The antibody Fv in this example covered a patch of a cyanobacterial Uma2 family endonuclease made mostly of loops, with some helical residues and a little strand. Charged side chains lay there alongside small hydrophobic ones. All structures and outcomes described here were predicted by computation, and none was measured in an experiment.

Target sequence: MKTQGTGYATAITLTQKLLEKQLGDKVLVRSQLPIQLGDSQPKSAIAVVVPDVLRYAGSHPVASEIYLLIEIADNNTLANDCEILGKRYARSKIEEYWVLDINGRQLHVFREPADDGYQSQMILSEDATVAILAFSNCTFTVREMLQP

Starting Fv: VH: DVQLQESGPSLVKPSQTLSLTCSVTGDSITNAAWSWIRKFPGNRLEYMGFVLILGSAYYNPSLKSRISITRDTSKNQYYLDLNSVTTEDTATYYCANDLLEYWGQGTLVTVSA VL: DIVLTQSPATLSVTPGNSVSLSCRASQSVENYLHWYQQKSHESPRLLIKYASYRESGIPSRFSGSGSGTDFTLSINSVETEDFGMYFCQQDLGILFTFGGGTKLEIK

Predicted starting complex, target first:
Amino acid sequence: MKTQGTGYATAITLTQKLLEKQLGDKVLVRSQLPIQLGDSQPKSAIAVVVPDVLRYAGSHPVASEIYLLIEIADNNTLANDCEILGKRYARSKIEEYWVLDINGRQLHVFREPADDGYQSQMILSEDATVAILAFSNCTFTVREMLQP
Amino acid sequence: DVQLQESGPSLVKPSQTLSLTCSVTGDSITNAAWSWIRKFPGNRLEYMGFVLILGSAYYNPSLKSRISITRDTSKNQYYLDLNSVTTEDTATYYCANDLLEYWGQGTLVTVSA
Amino acid sequence: DIVLTQSPATLSVTPGNSVSLSCRASQSVENYLHWYQQKSHESPRLLIKYASYRESGIPSRFSGSGSGTDFTLSINSVETEDFGMYFCQQDLGILFTFGGGTKLEIK
Repeated sequence: MKTQGTGYATAITLTQKLLEKQLGDKVLVRSQLPIQLGDSQPKSAIAVVVPDVLRYAGSHPVASEIYLLIEIADNNTLANDCEILGKRYARSKIEEYWVLDINGRQLHVFREPADDGYQSQMILSEDATVAILAFSNCTFTVREMLQP
Repeated sequence: DVQLQESGPSLVKPSQTLSLTCSVTGDSITNAAWSWIRKFPGNRLEYMGFVLILGSAYYNPSLKSRISITRDTSKNQYYLDLNSVTTEDTATYYCANDLLEYWGQGTLVTVSA
Repeated sequence: DIVLTQSPATLSVTPGNSVSLSCRASQSVENYLHWYQQKSHESPRLLIKYASYRESGIPSRFSGSGSGTDFTLSINSVETEDFGMYFCQQDLGILFTFGGGTKLEIK
């Protein structure tokens, strides 16, 4: 279970606004709402999914409808979000997963899901640029997801 | 409603490439992942592989050197290519979504001289 | 490489009687085990997902149970329309596997 302290909430808000600005109606950005993984409905900090809102009126997004999941991690949750949730999401065929480390001011980028976890992992400093794999022409700086 | 329909040859000679098309209606193929499955004589089912929403594919290891699954988003179709076929590739081939909820009608492909 | 073993291979039953079909996995698949029916000249039809959840539109005489490695599909009071092939399928791994099937036929 994630705490909902002000650092966590600020990172969600900054990240949601950034993604909506950059991607517009190409996606739907969902914050702190369930996704459907097997028979369970875990909540993610942010899910970038296939539009539009009414697509999800009868069901939560499944893995094949998710372009990107983002978790917001602090010093207490970083290892779990990278290792435990990372393996869970990779097994579920989530193609791209980010963990934003708000204390370390870094972005962990996971790609290429497999049964034993993601086969690609990068750690980006706050000065680095990143794009979602599905929307490679839309880039932004990791710092934009973090409070100043 | 999502609907899938297979098309392609019903007869292929040994050593040739088996090529099948799945036409999808009711949703864009970029909104889901899509699978190929085959059923052999004797009713054994084999999951062949799938293509993800970004076009990356994952294949059954038993087929990995021979199989290719691709798609054309402008036609809303995805494809199976199986190289170097033998009579053991004779089967009914199905396309389906990744959760195997929606299946095509199936197409029998016979491999014989 | 998760192998699913179904038994029996063939099950003969008089309509009105109840039957159970077995599926065993070579390693735990948790509850990521699904059941399909395939009648002659038809595509497979999803019956039960995640071991025990009946798909919409499936008659209540079908039920599933089990977890881990041992799973059962039960058909209470078999009807003539129920004859055909039954397959289990797992999706715990990225690449799915199917059991070898059980043929349900009239006795």

Numbering runs sequentially along each chain rather than by an antibody scheme. Binder residues carry the prefix VH or VL, and unprefixed residues belong to the target.

At the start, CDR-H1 reached V50 and R55, while CDR-H2 spread from S64 and Y67 to E95, L133 and A134. CDR-H3 touched S64. CDR-L1 and CDR-L2 met G38 and D39, and CDR-L3 lay against R91, K93 and the P113–D115 loop. Each mutant was made from the running best and compared with it.

## Mutant 1: VH A32→G

VH A32, in CDR-H1, only grazed S64. Replacing it with glycine left the predicted hold on the target tighter, and the mutant became the running best. Glycine still made little contact, but VH I53 now packed against E65 and VH S56 hydrogen-bonded to E95. Removing the methyl group may have let the neighbouring CDR-H2 settle closer.

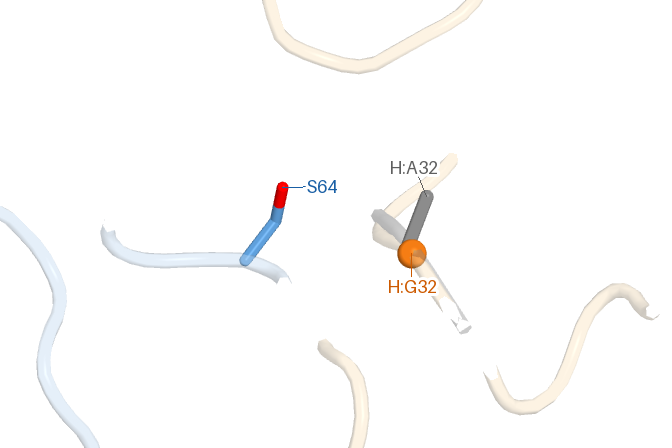
VH A32→G beside S64, with the old side chain in gray, the new one in orange and the target in blue. Only one of the repeated predictions is pictured each time, with dashes for its possible hydrogen bonds; only those that persist from model to model count as bonds in the text.

## Mutant 2: VH Y58→V + VL Y50→T

VH Y58, in CDR-H2, rested on P113 and hydrogen-bonded to its backbone. VL Y50, in CDR-L2, lay over G38 and D39. Predicted binding deteriorated sharply, and the pair was discarded. No reliable pose emerged. Short, branched side chains probably could not cover the surface that the rings had, although the loss could not be assigned to either mutation alone.

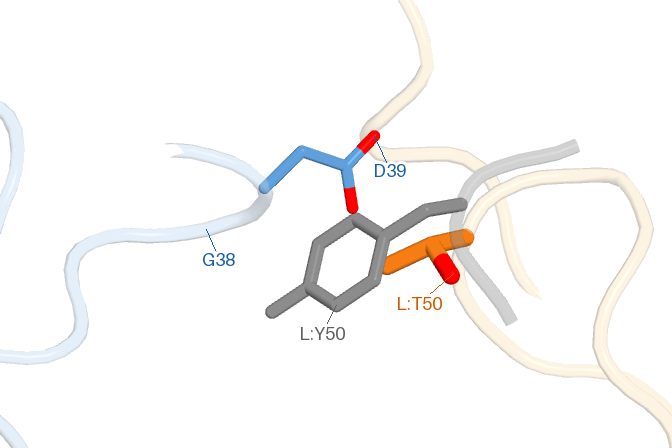
VL Y50→T with target residues G38 and D39.

## Mutant 3: VH A33→T

VH A33, in CDR-H1, was in marginal contact with S64. With threonine there, the modelled complex weakened, so alanine stayed. Threonine gained nothing at S64, while VH I53 lost its packing on that residue and VH S56 lost its bond to E95. The extra bulk probably nudged CDR-H2 out of position.

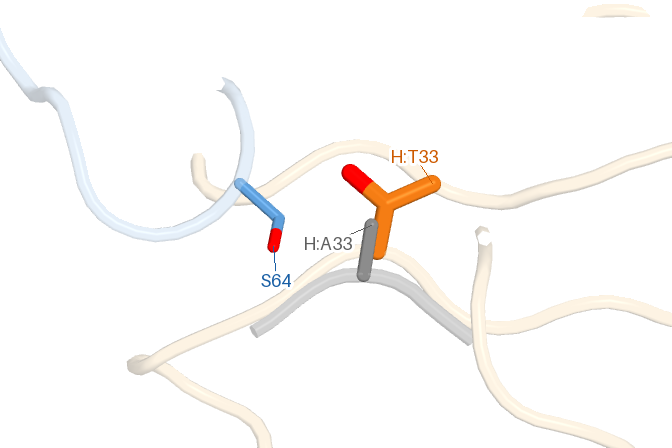
VH A33→T near target S64.

## Mutant 4: VH D98→N + VL Y32→K

VH D98, in CDR-H3, hydrogen-bonded to S64, and VL Y32, in CDR-L1, packed against G38. Together the mutations severely compromised predicted affinity and were dropped. The binder could not be placed with confidence, so any explanation was tentative. The pair removed an aromatic face and made the binder more positive opposite a patch containing R91 and K93, and either effect could have mattered.

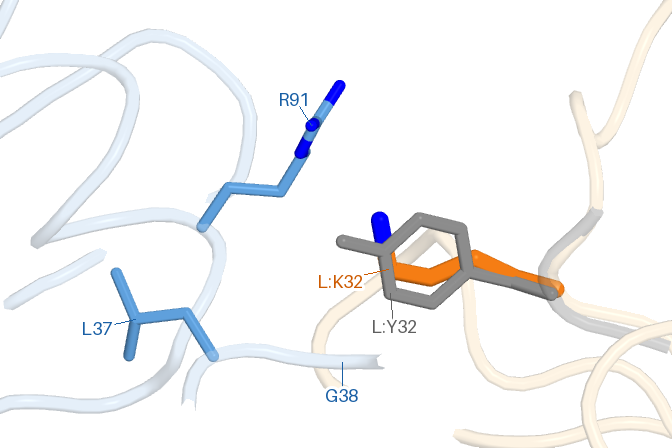
VL Y32→K, superimposed on the earlier design's pose, with L37, G38 and R91.

## Mutant 5: VL N31→Y

VL N31, in CDR-L1, formed a hydrogen bond with D39. Tyrosine left the computed hold looser and was not kept. The bond disappeared, and the ring scarcely reached D39. Tyrosine can donate a hydrogen bond, but its hydroxyl probably sat too far from the backbone to replace the compact amide.

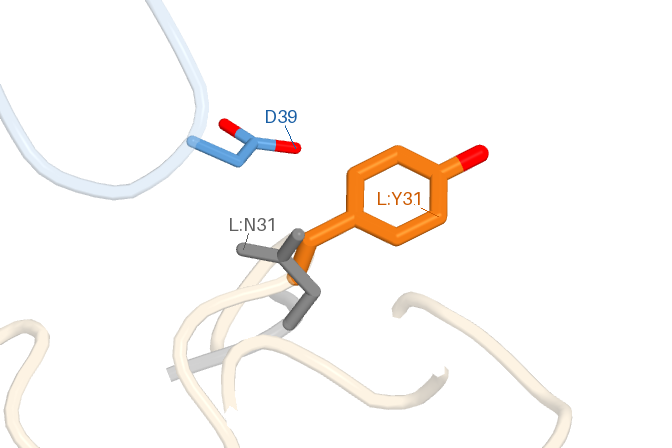
VL N31→Y next to target D39.

## Mutant 6: VH T30→A + VH A33→G

In CDR-H1, VH T30 brushed V50 and Y67, and VH A33 brushed S64. Predicted binding improved, and both mutations were carried forward. VH A30 had no lasting contact with the target, and VH G33 remained at the fringe of S64, so the contacts did not explain the gain. A preference for little bulk at VH position 33 would fit the threonine result, but neither mutation was tested alone.

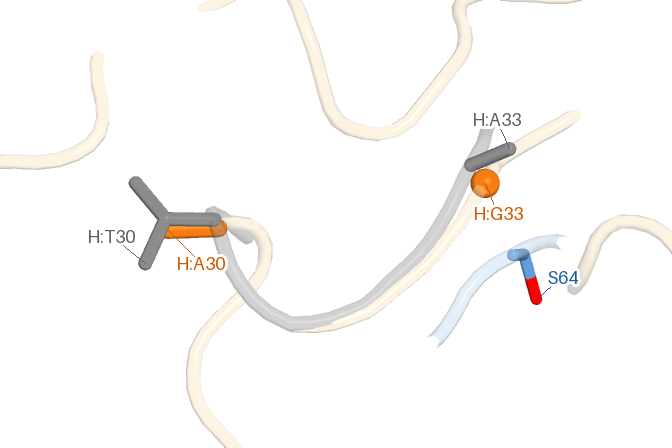
VH T30→A + VH A33→G, shown with S64.

## Mutant 7: VH G32→D

VH G32 lay beside S64, hardly touching it. Owing to the aspartate substitution, the modelled complex weakened greatly, and glycine was retained. VH D32 did hydrogen-bond to S64, while VH D98 gave up its own bond there and formed a salt bridge with K93. Since even alanine had fared worse than glycine, crowding or the cost of burying a carboxylate probably outweighed the new bonds.

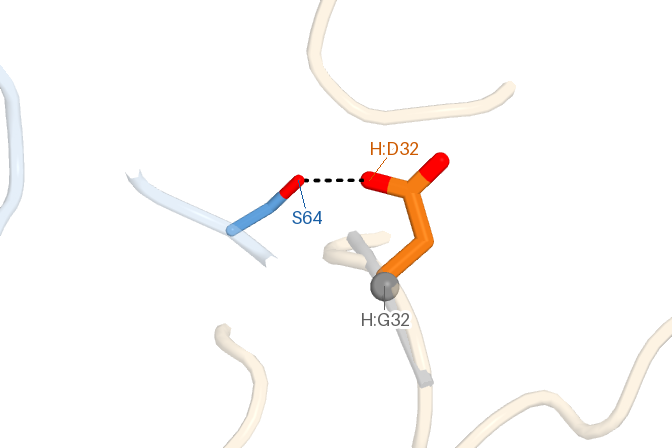
VH G32→D beside target S64.

## Mutant 8: VH S56→T + VL G93→S

VH S56, in CDR-H2, hydrogen-bonded to E95, whereas VL G93, in CDR-L3, made only slight contact with D115. The two mutations boosted predicted affinity and entered the running best. VH T56 kept only a light touch on E95, but VL S93 hydrogen-bonded to D115. A hydroxyl facing that acidic residue was a plausible source of the gain, though its share was not isolated.

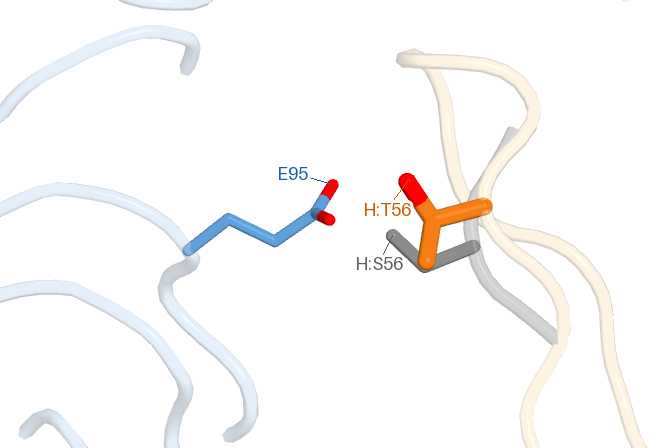
VH S56→T with target E95.

## Mutant 9: VH L52→S

VH L52, in CDR-H2, packed against E95. Serine left the predicted hold tighter and was adopted. It hydrogen-bonded to E95, and VH Y58 now packed against the same glutamate. Leucine had offered the carboxylate no polar partner, so serine probably helped by supplying one, perhaps also making room for the tyrosine.

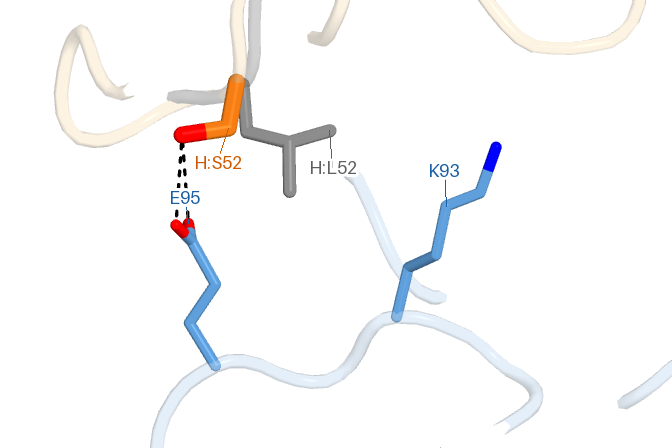
VH L52→S with K93 and E95.

## Mutant 10: VL L92→I

VL L92, in CDR-L3, rested against R91. With isoleucine, computed binding persisted essentially unchanged, and the running best kept leucine. Isoleucine packed on R91 too, suggesting that the arginine accepted either branching pattern in a hydrophobic neighbour of this size.

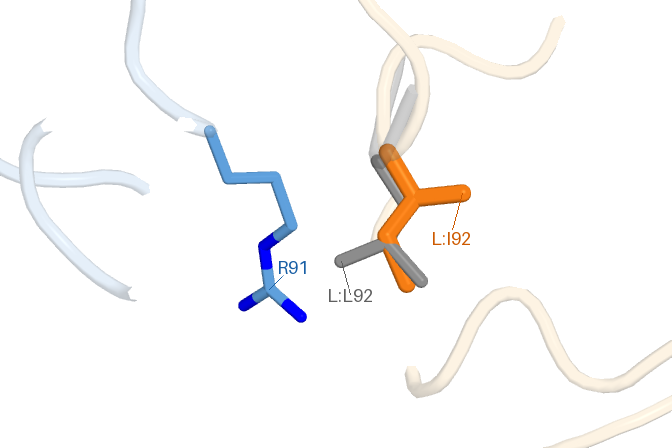
VL L92→I against target R91.

## Mutant 11: VL N31→S

VL N31 still held its hydrogen bond to D39. After the change to serine, the modelled complex stayed about as stable as before, and asparagine remained in place. Serine preserved the bond that tyrosine had lost. A short polar side chain, whether amide or hydroxyl, appeared to suffice.

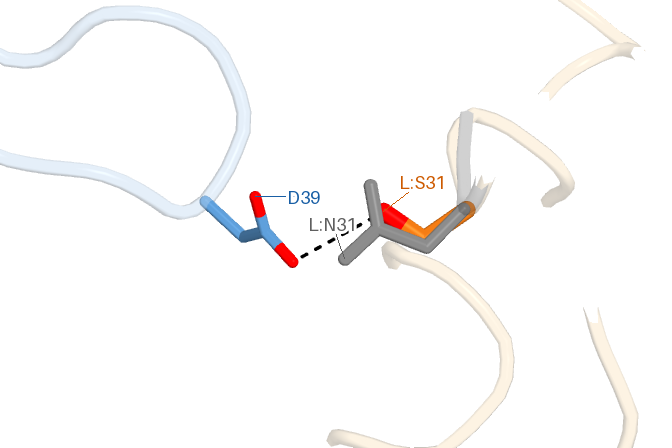
VL N31→S next to target D39.

## Mutant 12: VH L99→E + VL L92→F

VH L99, in CDR-H3, just reached V62, and VL L92 packed against R91. This pair boosted predicted affinity and was carried forward. VH E99 hydrogen-bonded to S64, while VH D98 traded its bond there for a salt bridge with K93. VL F92 packed on R91 and added a backbone hydrogen bond to it, and VL Y53 bonded to D39. Against these gains, the salt bridge from VL E30 to R91 was lost, as was a hydrogen bond that VH T56 had by then made to E95.

Glutamate may have helped by serving S64 while the aspartate engaged K93, and aromatic rings generally pair well with arginine. Neither mutation could be credited separately.

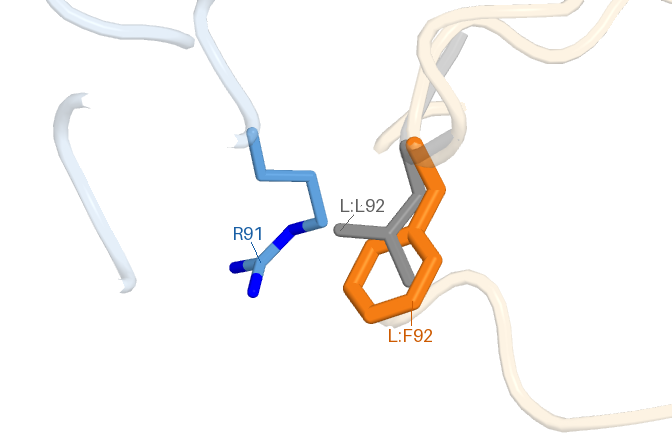
VL L92→F against target R91.

## Mutant 13: VL I94→E

VL I94, in CDR-L3, packed against K93 and A114, and its backbone hydrogen-bonded to D115. Glutamate left the predicted hold looser and was rejected. It kept the backbone bond and packed on A114 and D115, but no longer on K93, and its negative charge lay close to that of D115. The links from VH D98 to K93, VL Y53 to D39 and VL S93 to D115 all disappeared. Repulsion probably disturbed CDR-L3 and the contacts beyond it.

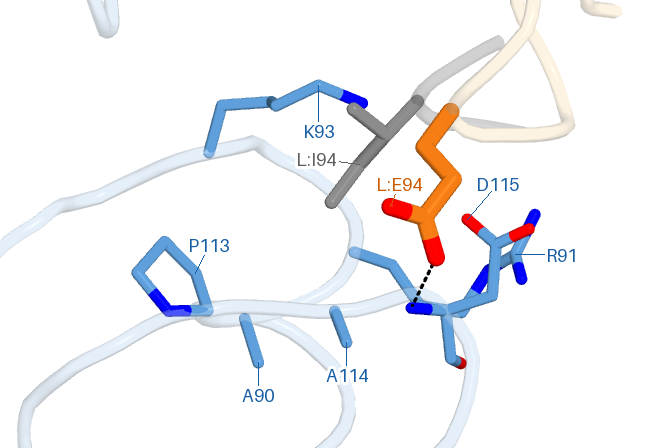
VL I94→E among A90, R91, K93, P113, A114 and D115.

## Mutant 14: VH I53→Q

VH I53, in CDR-H2, nestled against V50, E65 and Y67. With glutamine, predicted binding deteriorated, so isoleucine stayed. Glutamine packed on S64 and Y67 and hydrogen-bonded to the I66 backbone, but it left V50 and E65, and VH D98 lost its packing on S64. The new bond apparently did not repay the lost nonpolar contact.

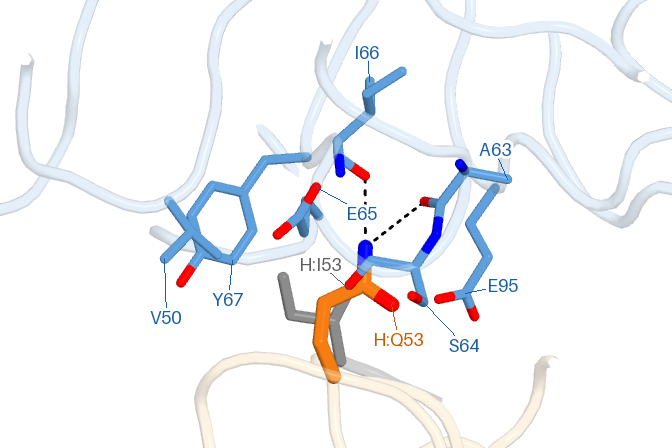
VH I53→Q with surrounding target residues including V50, S64, E65, I66 and Y67.

## The resulting design

Mutant 12 was the best overall, with a confidently modelled interface and predicted binding far better than at the start. It carried VH T30→A + A32→G + A33→G + L52→S + S56→T + L99→E and VL L92→F + G93→S.

Final Fv: VH: DVQLQESGPSLVKPSQTLSLTCSVTGDSIANGGWSWIRKFPGNRLEYMGFVSILGTAYYNPSLKSRISITRDTSKNQYYLDLNSVTTEDTATYYCANDELEYWGQGTLVTVSA VL: DIVLTQSPATLSVTPGNSVSLSCRASQSVENYLHWYQQKSHESPRLLIKYASYRESGIPSRFSGSGSGTDFTLSINSVETEDFGMYFCQQDFSILFTFGGGTKLEIK

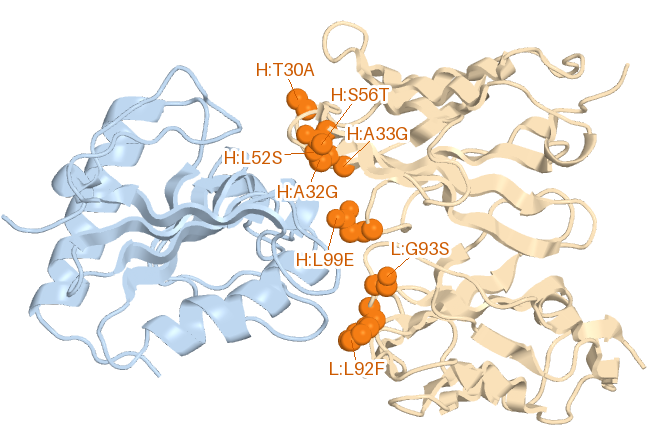
The whole final complex, with the target in pale blue, the binder in pale orange and side chains that differ from the start as orange spheres.

## What the target favored

The predictions favored short polar partners for the target's acidic residues: serine at VH 52 for E95, and asparagine or serine at VL 31 for D39. They also favored isoleucine at VH 53, against V50, E65 and Y67, and at VL 94, against K93 and A114. Glycine did best at VH 32 and, with less direct evidence, at VH 33.

Other preferences rested on paired mutations. These were acidic residues at VH 98 and 99 for K93 and S64, phenylalanine at VL 92 for R91, serine at VL 93 for D115, and tyrosines at VH 58, VL 32 and VL 50. The salt bridge from VH D27 to R55 and the packing of VH F50, VH L54 and VL F96 persisted but were never tested.

The predictions disfavored added bulk at VH 32 and 33, a large ring at VL 31, glutamine at VH 53, and a negative charge at VL 94 beside D115.